Nanobody mutations against a lysozyme inhibitor LprI N-terminal domain-containing protein

The target, from Hyphomicrobiaceae: MIKMFYARSVIRPTAVAVLLALSTSAMTVSSAQAASHPSFNCRYADHITEYAICSSYWLGKLDRRMAYWFRKSMIRARHFGYARQERHEQRAWLRQRKACGGYKKCIARKYRQRIRILRNRATHV

The starting nanobody: EVQLVESGGGLVQPGGSLRLSCVGSGRTSSIDSMGWYRQAPGQEPEFLARIFGSSKTFYADSVKGRFTISRDLAKSTVYLQMDYLKPEDTAVYYCNAQLNERFADAWGQGTQVTVSS

Predicted complex (target, then binder):
């Protein structure tokens, strides 16, 4: 098949040059925090509380966990006839979360307390 | 660990201005937001302003239009420019830094602002 011309190889590339390039790489502290994926659309986060949740991997994780237990509690609430009360309490809780402003510790505490309540309701009567 | 030191407090007449500074030291590259709070004697702490990164700002309604938060990332410093000060602004002012780690934060020890004739 086709033979290609080859250039005269005088080249003696050295692994030393590659090693020197690697050794001069700055060790920048990775700021790559895993993205926040809460249960709501962060494109529309306009309040400081939602913005803080959307900027925090850990708050996004707590929000997804709260949303999971809320869905489970709503299954039981619809079955036993208190779905309207459960939705009302969830809306009231969202206002309590909003009152934390952008303070992550406050927001996290509200999530943990709510998860405990919803989990108990979803698994007990 | 992050340490915060506030400065720029003092006595000022009503209608005057002050600029507070908060200098961070230690692991300051882990700070994702900085904010200001105040507490008057016998009252709960009040949120005033917070800046995320270098430019996204939020303000409490009580200070919007009078207070301006800004940040110099290279100096690890956050500022609070306070204009048109009123006697009701008298309080100890605290700086807060929130870290990008699991709900970690740091607080300064506070700087007194007194607005009085």
């Amino acid at each position: 098949m086709i033979k290609m011309f080859y250039a005269r190889s005088v080249i003696r590339p050295t692994a030393v040059a590659v090693l020197l390039a690697l050794s001069t790489s700055a060790m920048t502290v990775s700021s790559a925090q895993a993205a926040s994926h809460p249960s709501f659309n962060c494109r529309y986060a306009d309040h400081i509380t939602e913005y803080a949740i959307c900027s925090s991997y850990w708050l996004g994780k707590l929000d997804r966990r709260m949303a999971y237990w809320f869905r489970k509690s709503m299954i039981r609430a619809r079955h036993f006839g208190y779905a309207r009360q459960e939705r009302h309490e969830q809306r009231a809780w969202l206002r309590q979360r909003k009152a934390c402003g952008g303070y992550k510790k406050c927001i996290a505490r509200k999530y943990r307390q709510r998860i405990r309540i919803l989990r108990n309701r979803a698994t007990h009567v | 660990e992050v340490q915060l030191v506030e400065s720029g407090g003092g006595l000022v007449q009503p209608g005057g201005s002050l600029r507070l500074s908060c200098v961070g030291s230690g692991r300051t590259s882990s700070i994702d937001s900085m904010g200001w709070y105040r507490q008057a004697p016998g009252q709960e702490p009040e949120f005033l302003a917070r800046i995320f990164g270098s430019s996204k700002t939020f303000y409490a309604d009580s200070v919007k239009g009078r207070f301006t938060i800004s940040r110099d990332l290279a100096k690890s410093t956050v500022y609070l420019q306070m204009d048109y000060l009123k006697p009701e602004d008298t309080a100890v002012y605290y700086c807060n830094a929130q870290l990008n780690e699991r709900f970690a934060d740091a607080w300064g020890q506070g700087t007194q602002v007194t607005v009085s004739s």

In the starting model, the binder's CDR2 lay against target I48, Y51 and A52. Its CDR3 covered a helical patch formed by target W58, L59, L62 and A108, along with the neighboring stretch of G102, Y103, K104 and K105. All structures and binding outcomes here came from computation, and none was measured.

Numbering is sequential along each chain, not by an antibody scheme. Mutations always refer to the binder. Each candidate was built from, and compared with, the best design so far, called the incumbent.

1. F58M/F103Y changed two aromatic residues. Binder F58 in CDR2 had rested on target I48 and Y51, and binder F103 in CDR3 on target W58, L59, L62, K104 and A108. Predicted binding was greatly reduced, and the starting design stayed. No reliable pose emerged. Losing a ring at 58 or adding a hydroxyl to a largely nonpolar contact at 103 could each have been responsible.

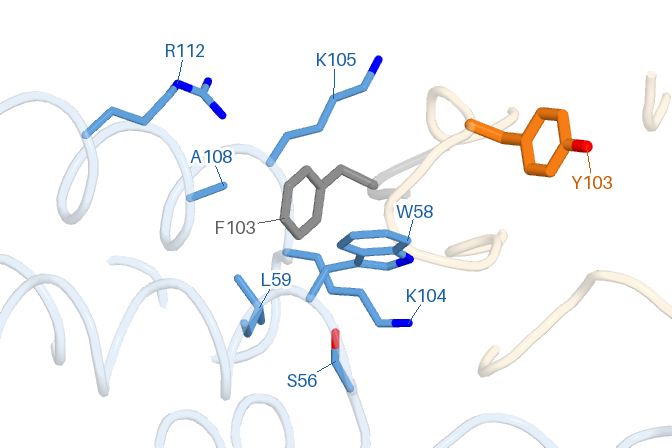
F103Y laid onto the earlier pose near target W58, L59 and A108, with the old side chain gray, the new one orange and target residues blue. Each close-up shows one of several predicted models, with close polar atoms joined by dashes; the text follows the consensus of the predictions, so the two can differ.

2. Q98D/R102K altered CDR3. Binder Q98 had hydrogen-bonded to the backbone of target G102 and K104 and touched Y103, while binder R102 lay against target W58. The calculation disfavored this candidate. In a shifted pose, binder K102 still met target W58, but D98 only packed against target K104. Aspartate is shorter than glutamine and cannot donate a side-chain hydrogen bond, which may explain the lost backbone bonds.

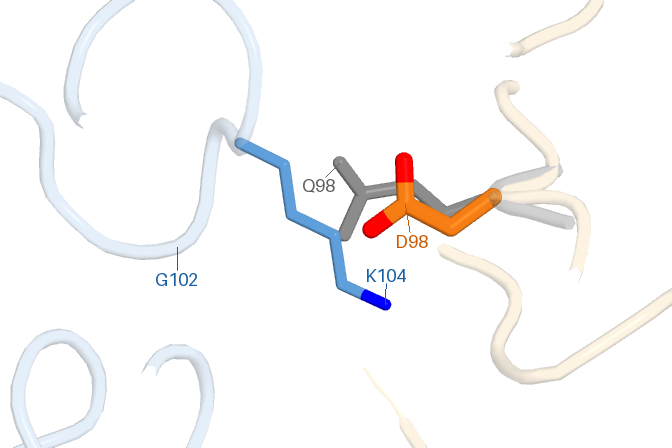
Q98D beside target G102 and K104, with the old binder laid onto the new pose.

3. F52R/D105L replaced binder F52, which had covered target I48, Y51 and A52, and binder D105, which had a hydrogen bond to target Y103 and a salt bridge to K105. The result was a far poorer predicted binder and was dropped. The model could not place it with confidence. Both mutations plausibly mismatched their surroundings, putting a charge on a hydrophobic patch and a hydrocarbon beside a lysine.

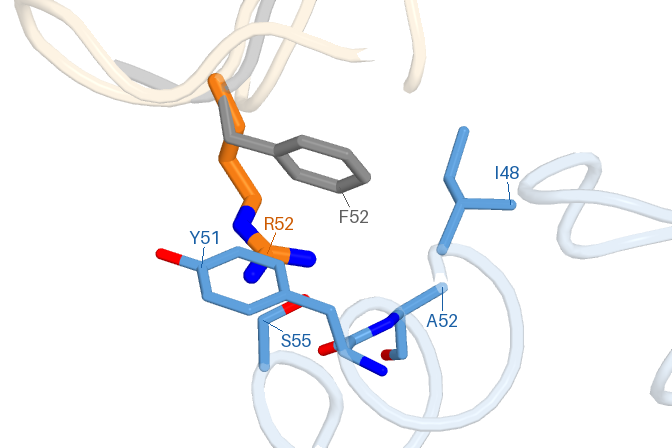
F52R laid onto the earlier pose, near target I48, Y51 and A52.

4. F58L/L99F removed the binder ring next to target I48 and Y51 and enlarged binder L99, which had only grazed target K104. By the model, this candidate was much less likely to bind, and its pose was uncertain. Leucine is hydrophobic but lacks a flat aromatic face, which may have mattered, although crowding at 99 was also possible.

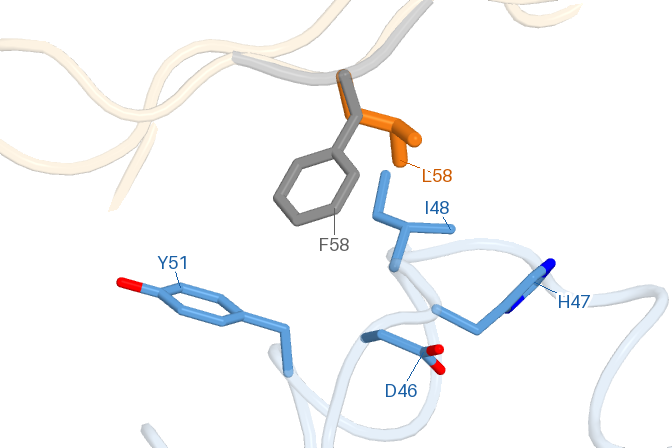
F58L laid onto the earlier pose, near target H47, I48 and Y51.

5. D32V/F103P changed binder D32, the CDR1 salt-bridge partner of target K104, and binder F103 on the patch around target W58. Predicted binding fell sharply, leaving the starting design in place. No dependable complex was found. Valine cannot form a salt bridge, and proline both removes the aromatic ring and constrains the backbone, so either could have done the damage.

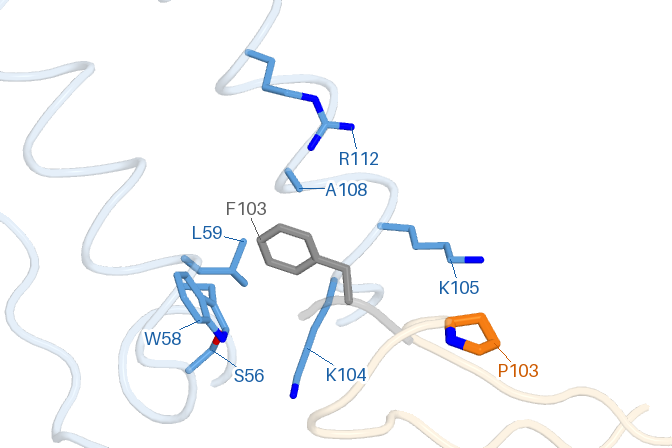
F103P laid onto the earlier pose, near target W58, L59 and A108.

6. F52Y/N100K added a hydroxyl to the binder ring on target I48, Y51 and A52, and replaced binder N100, which had brushed target Q33 and K104. This was a better predicted binder and became the incumbent. Binder Y52 now touched target Y51 and S55, while K100 made only glancing contact with target Q33 and W58. These contacts did not clearly explain the gain, and neither mutation could be credited alone.

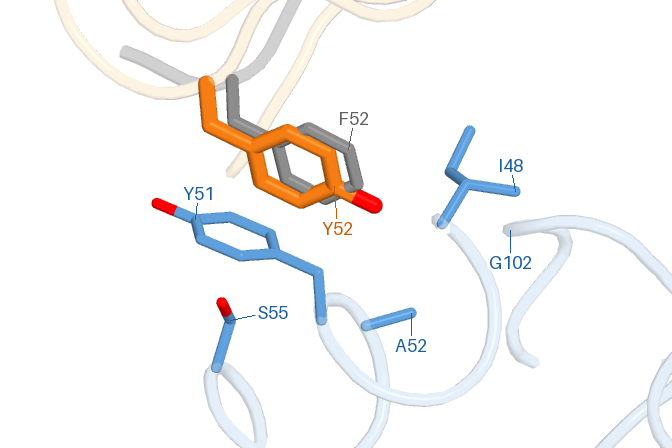
F52Y beside target I48, Y51, A52 and S55.

7. D32E/Y52F lengthened the acid paired with target K104 and restored phenylalanine where binder Y52 had met target Y51 and S55. The calculation favored it, so it took over, carrying N100K along. The pose shifted, E32 kept the salt bridge, and F52 covered target I48, Y51, A52 and S55. Target K104 also gained a backbone hydrogen bond with binder R102 and packing from binder F103. The broader contact may have helped.

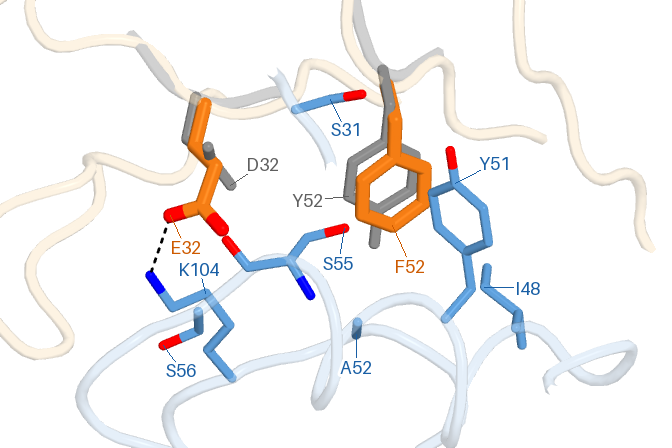
Y52F and D32E, with target I48, Y51, A52, S55 and K104.

8. Q98D/R102K was applied to the new incumbent, where binder Q98 bonded to the backbone of target G102 and K104, and binder R102 touched target W58 and had its backbone bond with K104. Predicted binding was strongly reduced, and the pair was discarded. The pose moved, all those hydrogen bonds disappeared, and binder F103 lost contact with target K104. As in candidate 2, a weaker hold on this backbone was the likely cause.

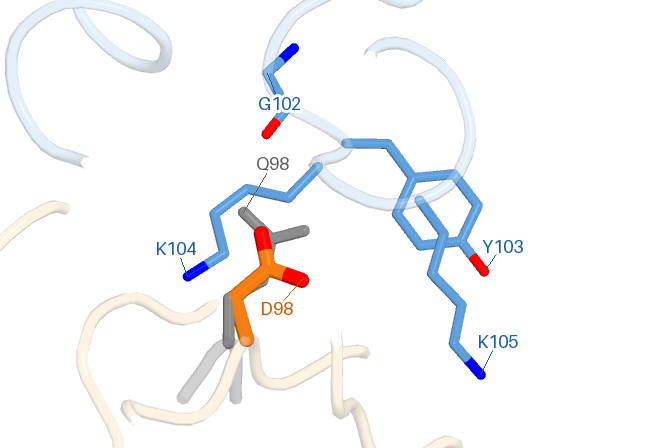
Q98D beside target G102, Y103, K104 and K105.

9. F58L/D105N changed the binder ring on target I48 and Y51 and neutralized the acid that engaged target Y103 and K105. This candidate was less likely to bind, by the model, and was not kept. It adopted a different pose, in which L58 touched only target Y51 and N105 had no lasting contact. Reduced packing and the missing salt bridge may both have contributed.

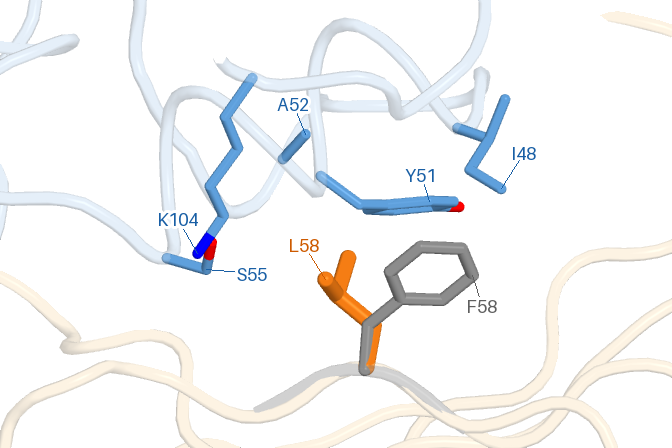
F58L near target I48 and Y51, with the old binder laid onto the new pose.

10. G53V/E101K involved binder G53, which had no persistent target contact, and binder E101, which had skimmed target W58. The calculation strongly disfavored it and gave no trustworthy pose. Direct contacts did not account for this. Valine might have strained CDR2, or the charge reversal might have been unwelcome near a lysine-rich surface.

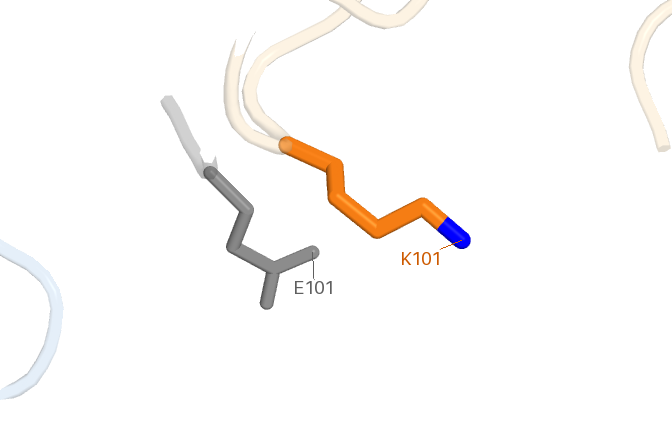
E101K, with no target residue close enough to be drawn.

11. F58S/K100R put a small polar residue in place of the binder ring on target I48 and Y51, and exchanged binder K100, which lightly touched target Q33, W58 and K104. It was a much poorer predicted binder, with no well-defined pose, and the incumbent held. Losing the ring seemed the likelier cause, since arginine preserved the charge at a marginal contact.

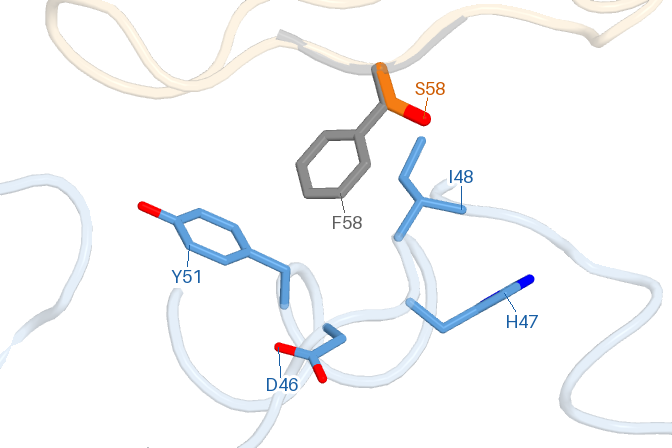
F58S laid onto the earlier pose, near target H47, I48 and Y51.

12. S29D/E32D/Q98N changed binder S29, which had no stable contact, and shortened both the acid paired with target K104 and the amide bonded to the backbone of target G102 and K104. Predicted binding improved, and this became the incumbent. D29 made no steady contact, D32 kept the salt bridge, and N98 kept both backbone bonds. In the shifted pose, binder Y37 bonded to the backbone of target C100 and G101, and binder F47 reached target G101. Binder F52 left target S55, and binder L99 and R102 lost their backbone bonds with target K104. The shorter side chains may have drawn the framework closer, though no mutation was isolated.

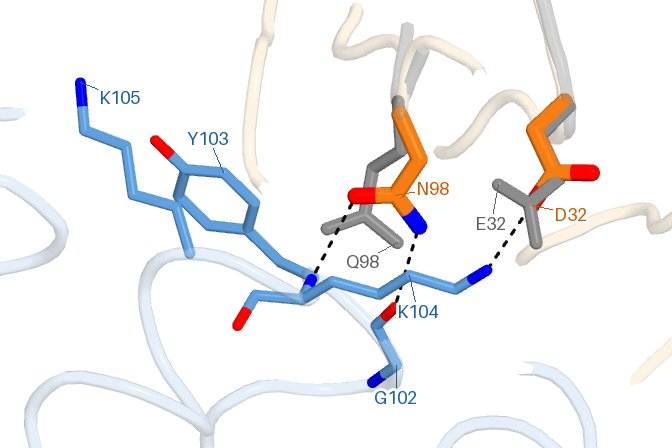
Q98N and E32D near target G102, Y103 and K104, with the old binder laid onto the new pose.

13. D29S/S30R/N98D altered two CDR1 positions without steady contacts, plus the binder amide holding the backbone of target G102 and K104. The model rated it far less likely to bind, and it was set aside. S29 and R30 stayed clear of the target, while D98 retained the bond to target K104 but lost G102. As the pose shifted, binder Y37 and R50 lost their bonds to target G101, and binder F103 left target K104. Aspartate's inability to donate was again a plausible cause, though CDR1 had also become more positive.

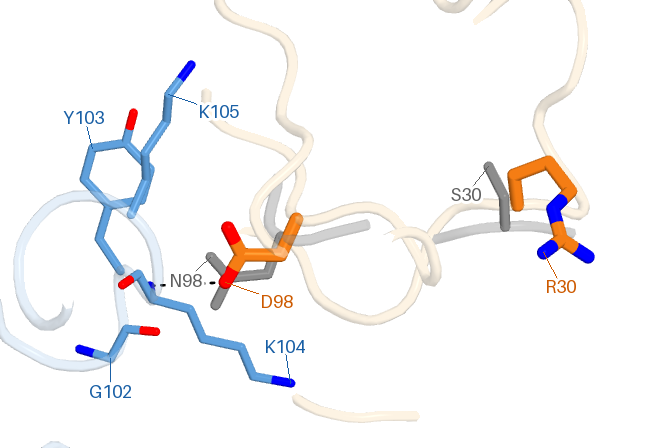
N98D and S30R, with target G102, Y103, K104 and K105.

14. R27K/F103M changed binder R27, which had no regular contact, and binder F103, which spanned target W58, L59, L62, K104, K105 and A108. Predicted binding was reduced, so the incumbent stood. K27 remained out of contact, and M103 reached only target L59, K104 and A108. Although binder L99 regained its backbone bond with target K104, the narrower methionine probably covered this patch less well.

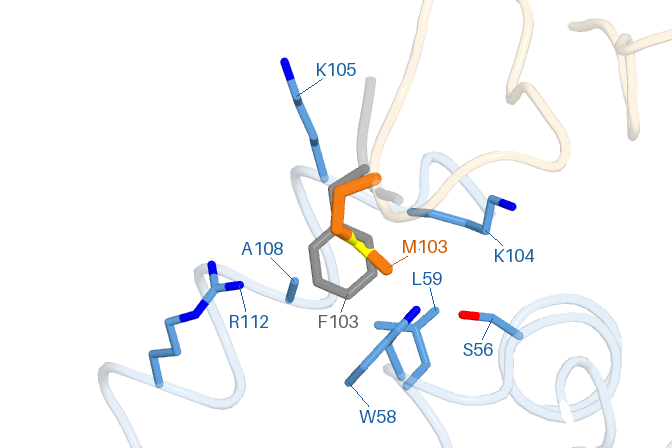
F103M beside target W58, L59, K104 and A108.

15. R50K/F58L altered CDR2. Binder R50 had touched target I48 and G102 and bonded to the G101 backbone, while binder F58 lay on target H47, I48 and Y51. This candidate was heavily disfavored by the calculation, and its placement was unresolved. Ring loss at 58 had accompanied earlier setbacks, making it a suspect, but a contribution from lysine could not be excluded.

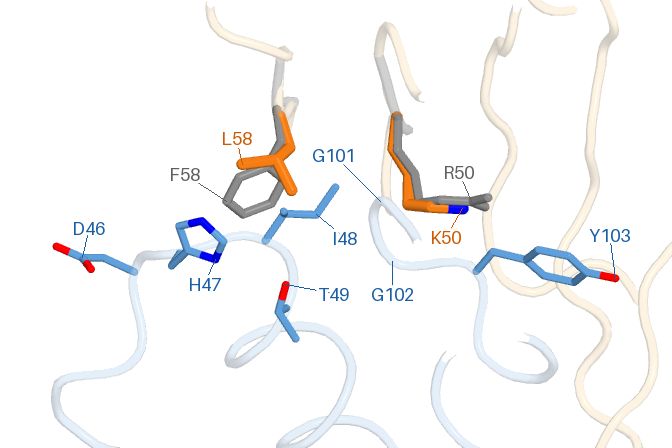
F58L and R50K laid onto the earlier pose, near target H47, I48, G101 and G102.

16. R50E/N96F reversed the charge of the binder residue contacting target I48, G101 and G102, and replaced binder N96, which lay against target Y103. Predicted binding was essentially unchanged, and the incumbent remained. In a shifted pose, E50 still touched target I48 and G102 but lacked the G101 bond, and F96 packed against target Y103. Binder Y37 traded its bond to target G101 for one to the Y103 backbone. Arginine at 50 therefore appeared dispensable, unless F96 had compensated.

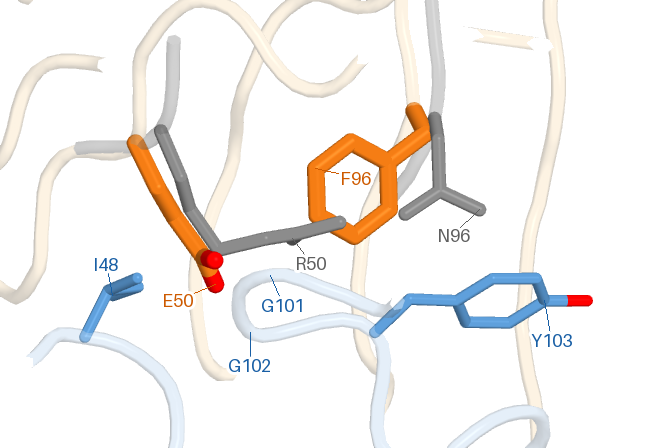
R50E and N96F beside target I48, G101, G102 and Y103.

The best design overall was candidate 12, a far better predicted binder than the start, with a confidently modelled interface. After the reversals at 32 and 52, its net mutations were S29D/Q98N/N100K.

Its sequence: EVQLVESGGGLVQPGGSLRLSCVGSGRTDSIDSMGWYRQAPGQEPEFLARIFGSSKTFYADSVKGRFTISRDLAKSTVYLQMDYLKPEDTAVYYCNANLKERFADAWGQGTQVTVSS

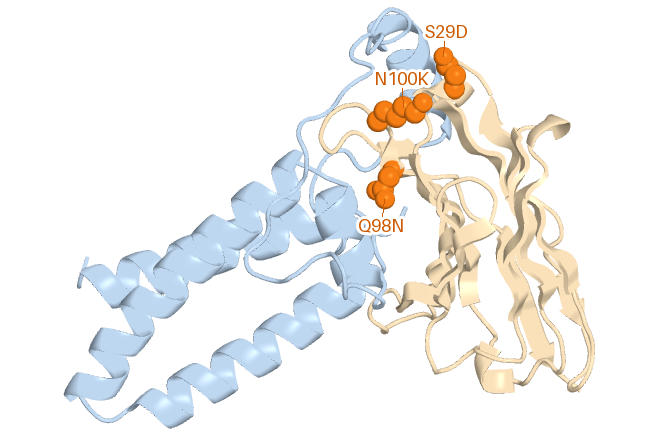
The whole final complex, with the target pale blue, the binder pale orange and side chains that differ from the start as orange spheres.

The predictions favored aromatic cover on two target patches, with the caution that mutations were always tested in combination. Binder F58 and a ring at 52, preferably phenylalanine, suited the surface around target I48 and Y51. Binder F103 suited the patch of target W58, L59, L62 and A108. Every candidate that replaced F58 or F103 fared worse, even when the replacement was hydrophobic.

For the polar contacts, the predictions favored an amide at binder 98, asparagine or glutamine, facing the backbone of target G102 and K104. They also favored an acid of either length at binder 32 for target K104, and aspartate at binder 105 for target Y103 and K105. In the final model, the framework added support through binder Y37 at the backbone of target C100 and G101, and binder W107 at target Y103. Binder positions 50 and 96 tolerated one joint change. The mutations to avoid, on these predictions, were those that removed an interface ring, neutralized either salt-bridging acid or put aspartate at 98.